# Exploring a nanobody's interface with a peptidylprolyl isomerase

Our target is a peptidylprolyl isomerase from Parabasalia: MGFLLLFYLIKYIISLQANDSRLKIGIIKAAPNCDRWIEDGNWIYAHIVARVEGRDEPVLNTYNDKPMYLMVNNSKFIPGFNIGLRGACEFETRRITIPPELAYGDKFVDGLFGPQATWTVDAEILEILKDISI

Our starting nanobody, numbered sequentially along its chain, is: QVQLVESGGGLVQAGGSLRLSCAASGRTVSNYVIGWFRQAPGKERDIVAAITWSSPSTYYADSVKGRFTISRDNAKNTVYLQMNSLKPEDTAVYYCNALDLFNPNVDEYDSWGQGTQVTVSS

Co-folded model of the target and the binder:
Amino acid sequence: MGFLLLFYLIKYIISLQANDSRLKIGIIKAAPNCDRWIEDGNWIYAHIVARVEGRDEPVLNTYNDKPMYLMVNNSKFIPGFNIGLRGACEFETRRITIPPELAYGDKFVDGLFGPQATWTVDAEILEILKDISI
Amino acid sequence: QVQLVESGGGLVQAGGSLRLSCAASGRTVSNYVIGWFRQAPGKERDIVAAITWSSPSTYYADSVKGRFTISRDNAKNTVYLQMNSLKPEDTAVYYCNALDLFNPNVDEYDSWGQGTQVTVSS
Repeated sequence: MGFLLLFYLIKYIISLQANDSRLKIGIIKAAPNCDRWIEDGNWIYAHIVARVEGRDEPVLNTYNDKPMYLMVNNSKFIPGFNIGLRGACEFETRRITIPPELAYGDKFVDGLFGPQATWTVDAEILEILKDISI
Repeated sequence: QVQLVESGGGLVQAGGSLRLSCAASGRTVSNYVIGWFRQAPGKERDIVAAITWSSPSTYYADSVKGRFTISRDNAKNTVYLQMNSLKPEDTAVYYCNALDLFNPNVDEYDSWGQGTQVTVSS
């Protein structure tokens, strides 16, 4: 018990201490088994909470509504979100800390976030849809 | 792309009130931020207030805090700007627009509409 908990804490701390120009991934809740994991092109059903540097409140929180369906490696998403979801196990909750160069860089939105803002996205993976046919 | 239509502008005396409406085209906007902007003649377009759809969180420019309130009606898919204690300096064309929170091109707003004129006489 103590060794496993310490191992997870160490992995989380190492993730937080990674290079600031790089993506950081922490595991908030591990999946019981990793029988299915996210690959590019998968659709997922997930709860998303997004936060941005400079604000205390989330800017997106699907727990107040309903989970999102989204395709991983969608070119219309910021790169850090796509990269951060790769390899996540079904039923895992992960925290993706996205540096500006993998988010919006020098772009900004007055009143919401400034340039060079770091984003944090918590993703609870509810379902991975490997073989969606229409 | 979400489509937004502004309405509710008009002529009002200083100290008066107006409520602006920003009606969405019926699409899901859960990942969007809806903002009210204004532009007076010869000035840049400035953000006035914003609301995030799903959290929700609000933002107000310092010049309007305590006087303006942004709100959302889920059933009508509409965002409102309640403007109280209006001043002549609030005179401008008011626009609403939407930002997709995950789009890496944040400057890909929907095209700006014609806006709604607010004129505050002294």

Every structure and every shift in binding here is a computational prediction, unconfirmed by experiment.

## CDR2 and the neighbouring loops

We begin with S to R at position 57 and Y to F at position 109 of the binder, and the mutant underperforms in silico. Neither it nor the starting design docks convincingly, so contacts cannot tell us why. The start remains our template, the best design so far.

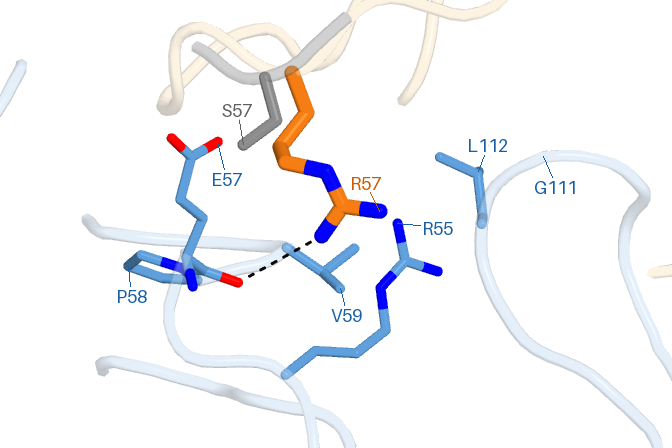
S to R at position 57 near target R55, E57 and V59, with the old side chain gray, the new one orange and target residues blue. Here and below, any dashes link polar atoms that lie close in one sampled model; the text goes by what most predictions agree on, which may be fewer bonds.

With T to V at position 52, predicted affinity falls. Again, there is no reliable complex to interpret.

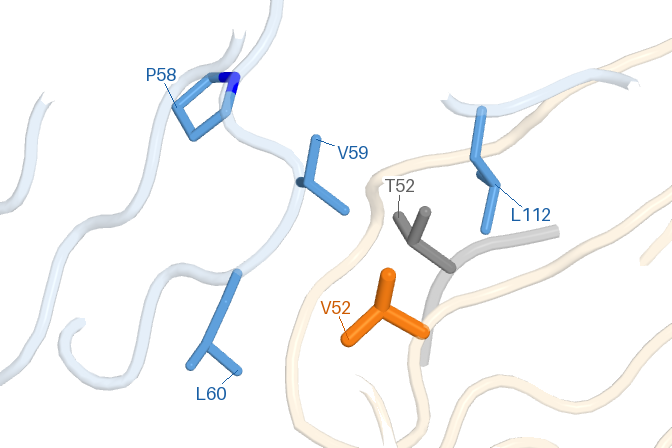
T to V at position 52, beside target V59, L60 and L112.

Now take T to N at position 28 with S to I at position 57. The predicted effect is strongly positive, and this becomes the template. A well-defined complex appears, with binder N28, in CDR1, lying against target M68 and hydrogen bonding to the backbone of target Y69. Binder I57, in CDR2, nestles among target R55, E57, V59 and L112. Isoleucine plausibly suits their hydrocarbon surfaces, though we cannot divide the credit between the mutations.

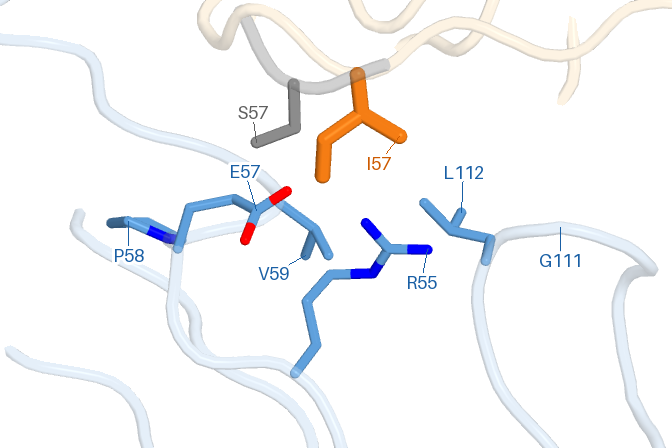
S to I at position 57, among target R55, E57, V59 and L112.

What about I to L at position 57? By the model, this mutant is far less likely to bind, and it no longer settles into a clear position. Leucine is just as large and similarly hydrophobic, so the patch around target V59 and L112 seems sensitive to where the side chain branches.

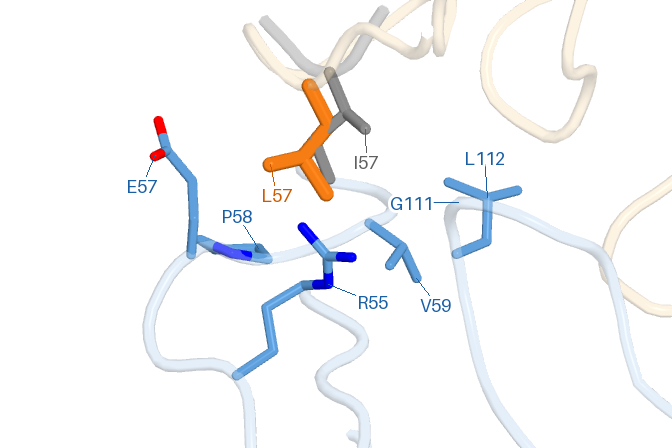
I to L at position 57, with target R55, V59 and L112.

S to Y at position 55 with N to Q at position 105 underperforms in silico. Binder Y55 rests on target E57 and P58, giving up serine's hydrogen bonds to the backbone of target P58 and V59, while binder Q105 keeps the bond to target K107. The lost bonds may matter, or tyrosine may be too bulky, but neither mutation is tested alone.

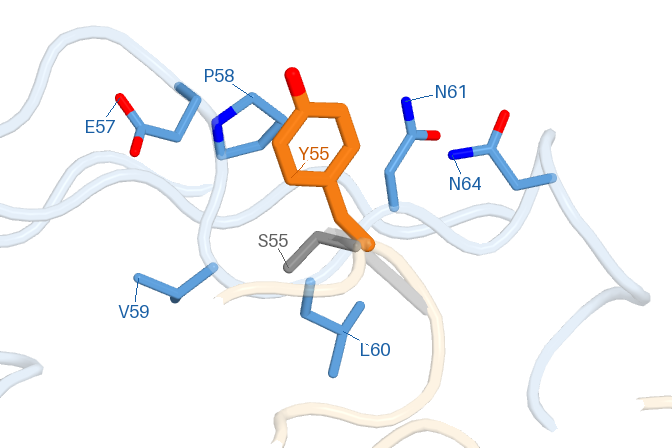
S to Y at position 55, beside target E57, P58 and V59.

## CDR3 at positions 99 and 102

With L to D at position 99, predicted affinity falls sharply. Binder L99 leans on target V109, whereas the aspartate mutant has no dependable placement. A charge is probably costly against that nonpolar neighbour.

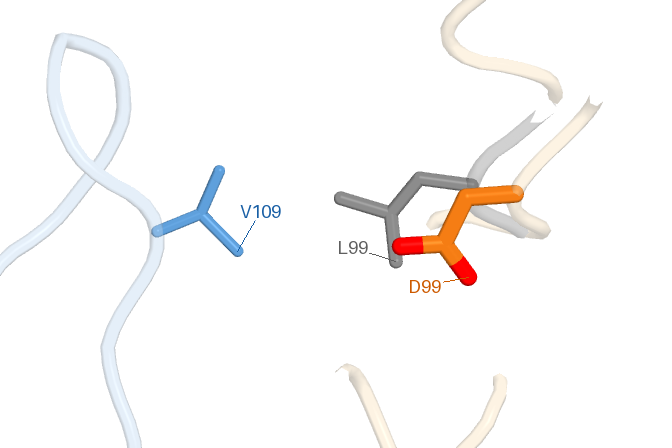
L to D at position 99, next to target V109.

For F to V at position 102, the predicted effect is negative. Binder F102 reaches a hydrophobic pocket formed by target L60, M68, F77 and F81. Valine keeps the backbone hydrogen bond with target I78 and adds one to target Y104, but within the pocket it touches only F77. It looks too short.

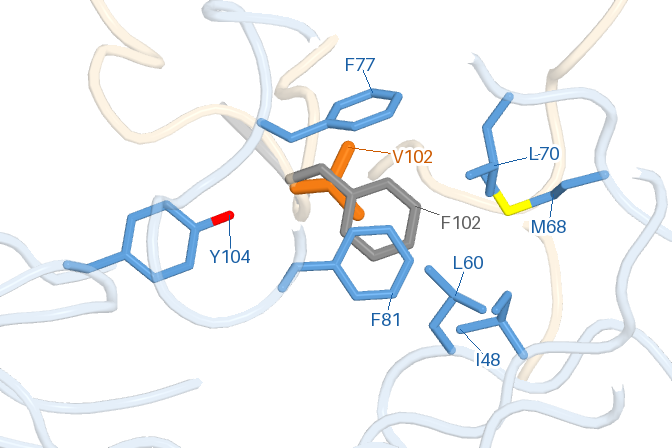
F to V at position 102, among target L60, M68, F77 and F81.

F to L at position 102 outperforms the template by a wide margin in silico, and we carry it forward. Leucine lets go of target M68 but retains L60, F77, F81 and the backbone bond with I78, while binder N31 now meets target L60. My reading is that leucine has the reach valine lacks and fits more easily than a rigid ring.

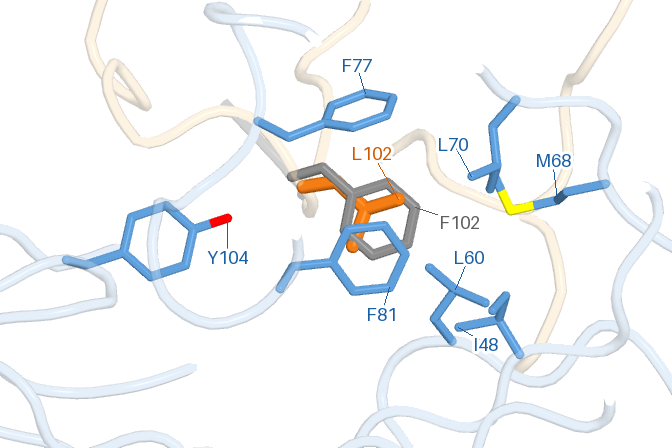
F to L at position 102, among target L60, M68, F77 and F81.

## Side chains across the three loops

Combine I to D at position 57 with V to I at position 106, and predicted affinity falls steeply. Binder D57 forms a salt bridge with target R55 but abandons V59 and L112. Binder I106 stays on target Y104, V109 and F113 while losing K107, and CDR1 loses packing against target M68 and Y69. The salt bridge apparently cannot make up for all this.

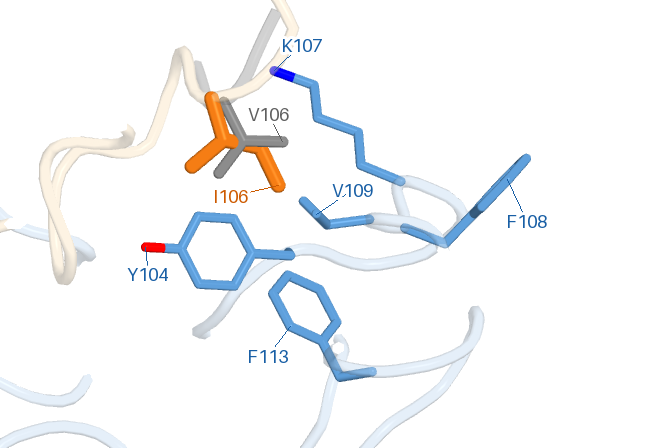
V to I at position 106, near target Y104, K107, V109 and F113.

R to L at position 27 with I to V at position 57 is much less likely to bind, by the model. Binder R27 lies against the aromatic target residues W43 and Y69, whereas leucine only grazes Y69. Of isoleucine's target partners, binder V57 keeps just L112. Either loss could be responsible.

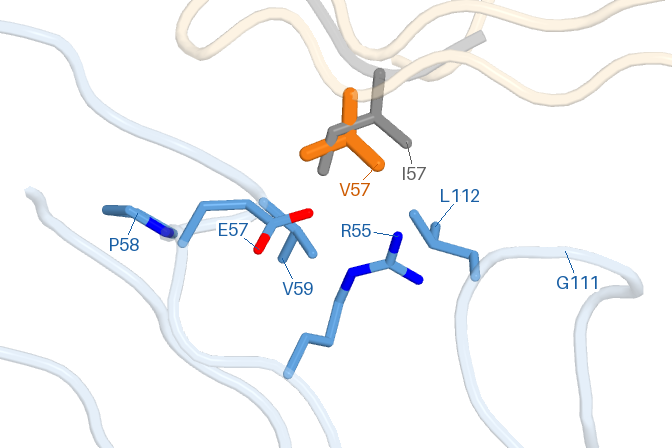
I to V at position 57, with target R55, E57, V59 and L112.

Next come L to F at position 102 and V to I at position 106, and the predicted effect is strongly negative. The ring adds target I48 and M68 to leucine's partners, binder I106 keeps valine's neighbours, and binder N31 loses target L60. Those contacts hardly explain so large a drop, although its direction agrees with the earlier preference for leucine.

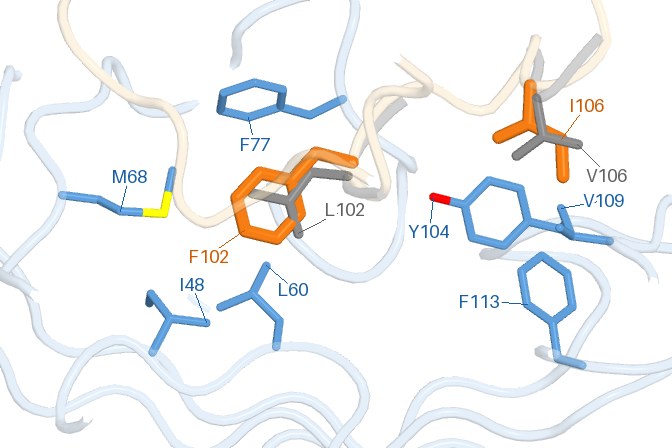
L to F at position 102 and V to I at position 106, with target I48, L60, M68, V109 and F113.

R to Y at position 27 with S to P at position 55 underperforms badly in silico. Binder Y27 has no lasting hold on target W43 or Y69. Binder P55 shifts from target V59 to P58 and L60, and cannot donate serine's hydrogen bond. Binder L102 also loses target L60, so the cost may be spread across the loops.

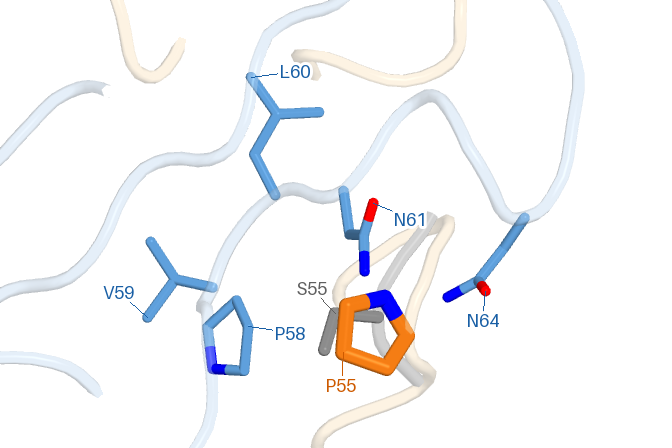
S to P at position 55, beside target P58, V59 and L60.

D to E at position 100 leaves predicted affinity about level, and we keep the template. Both acids merely brush target F77 and Y104, which may be why the extra length matters little, even though some contacts shift elsewhere.

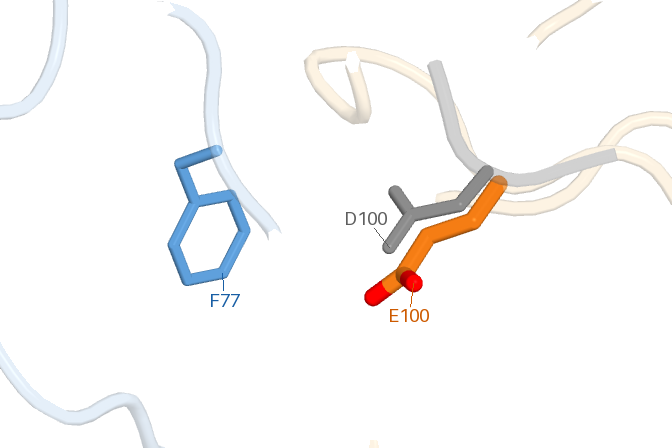
D to E at position 100, near target F77.

With R to K at position 27 and S to N at position 30, the predicted effect is negative. Binder N30 engages more than serine does, touching target T62 and bonding to the backbone of target K66. Binder K27, however, loses target W43 and Y69. Perhaps arginine's flat guanidinium group suits those rings in a way that charge alone cannot.

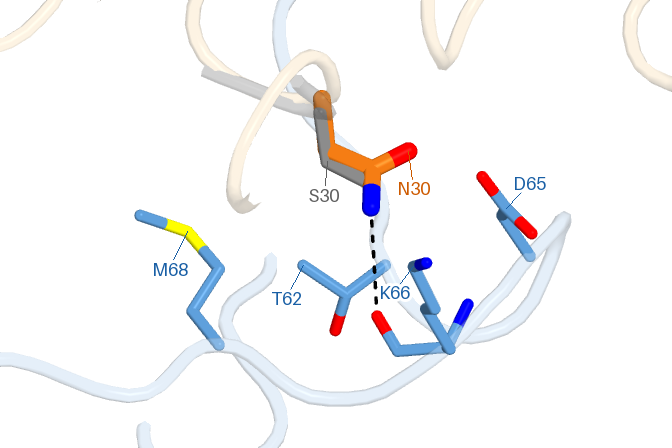
S to N at position 30, beside target T62, D65 and K66.

## Where CDR2 and CDR3 meet target V59 and Y104

Pair S to T at position 54 with L to F at position 101, and the model finds binding far less likely. Binder T54 preserves serine's bonds to target N61 and N64. Binder F101 extends beyond leucine's partner, target V59, to A50, L60 and W119, while binder S55 loses its packing on target V59. The ring may crowd this region, though the contacts do not settle it.

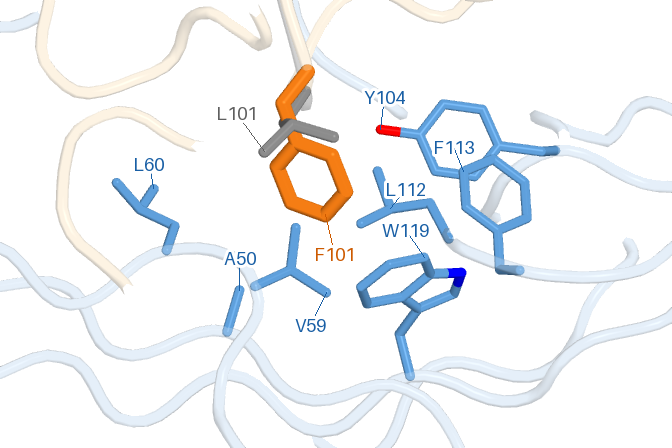
L to F at position 101, among target A50, V59, L60 and W119.

N to S at position 103 is about neutral in silico, so the template stands. Either residue bonds to target Y104 through its backbone, which probably explains the tolerance, despite lost contacts with target K107 and D110 elsewhere.

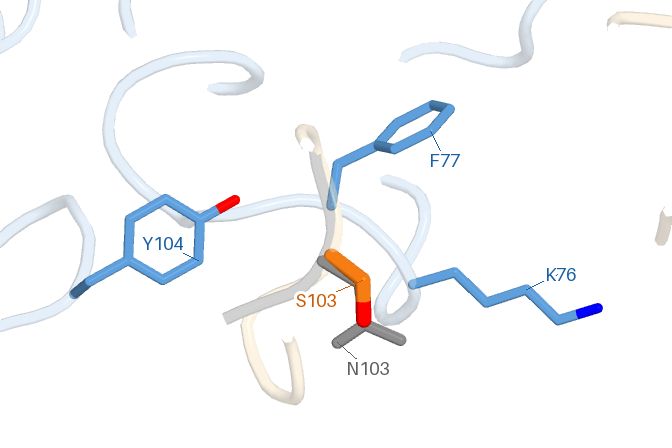
N to S at position 103, near target K76, F77 and Y104.

With V to L at position 29 and S to A at position 55, predicted affinity rises, and both mutations enter the template. Binder V29 only skims target D65, and leucine finds no stable partner. Binder A55 stays against target V59 without serine's bond to the target P58 backbone, so that bond appears dispensable. Meanwhile, binder S30 gains a hydrogen bond to target D65, and binder N103 meets target K76. The benefit may be indirect, through loop shape, and could come from either mutation.

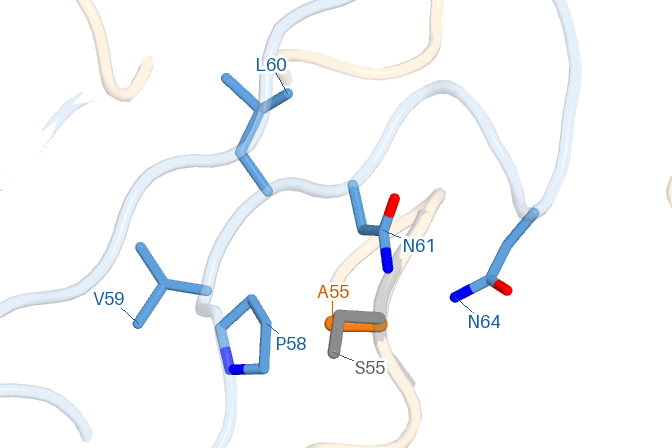
S to A at position 55, beside target P58, V59 and N61.

L to V at position 101 with P to F at position 104 underperforms in silico. Binder V101 trades target V59 for L60. Binder F104 keeps target I78 and K107 and gains a backbone bond with K76, but loses proline's packing against target Y104. That packing, proline's rigidity or leucine's reach may be what is missed.

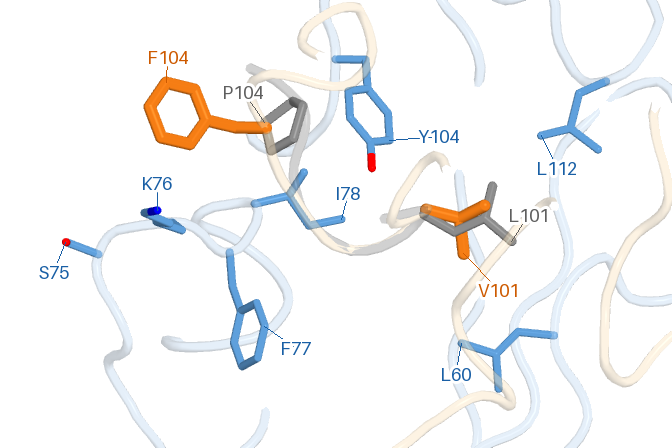
L to V at position 101 and P to F at position 104, with target L60, K76, I78 and Y104.

## The whole interface

The best design carries T to N at position 28, V to L at position 29, S to A at position 55, S to I at position 57 and F to L at position 102. It far outperforms the start in silico, with a confidently modelled interface.

Here is its sequence: QVQLVESGGGLVQAGGSLRLSCAASGRNLSNYVIGWFRQAPGKERDIVAAITWSAPITYYADSVKGRFTISRDNAKNTVYLQMNSLKPEDTAVYYCNALDLLNPNVDEYDSWGQGTQVTVSS

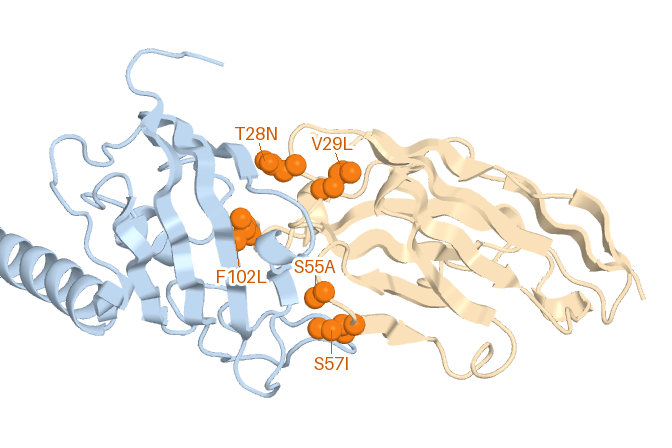
The final complex, with the target pale blue, the binder pale orange and side chains that differ from the start as orange spheres.

So what does this target want? The predictions favor hydrophobic side chains of a particular shape. The clearest cases are binder I57 against target V59 and L112, binder L102 in the pocket of target L60, F77 and F81, and binder L99 against target V109.

Paired mutations suggest, less firmly, keeping binder R27 on target W43 and Y69, binder N28 at the target Y69 backbone, and a small side chain at binder position 55, along with binder L101, P104 and V106. Binder positions 100 and 103, which hydrogen bond through their backbones, tolerate the conservative swaps we try.

The predictions disfavor aspartate at binder position 99, even leucine at 57, and valine or phenylalanine at 102. Mutants with a charge at 57 or an aromatic ring at 27, 55, 101 or 104 also fare worse, though always alongside another mutation. On this target, a side chain that touches more residues does not reliably raise predicted affinity, and its fit appears to count for more.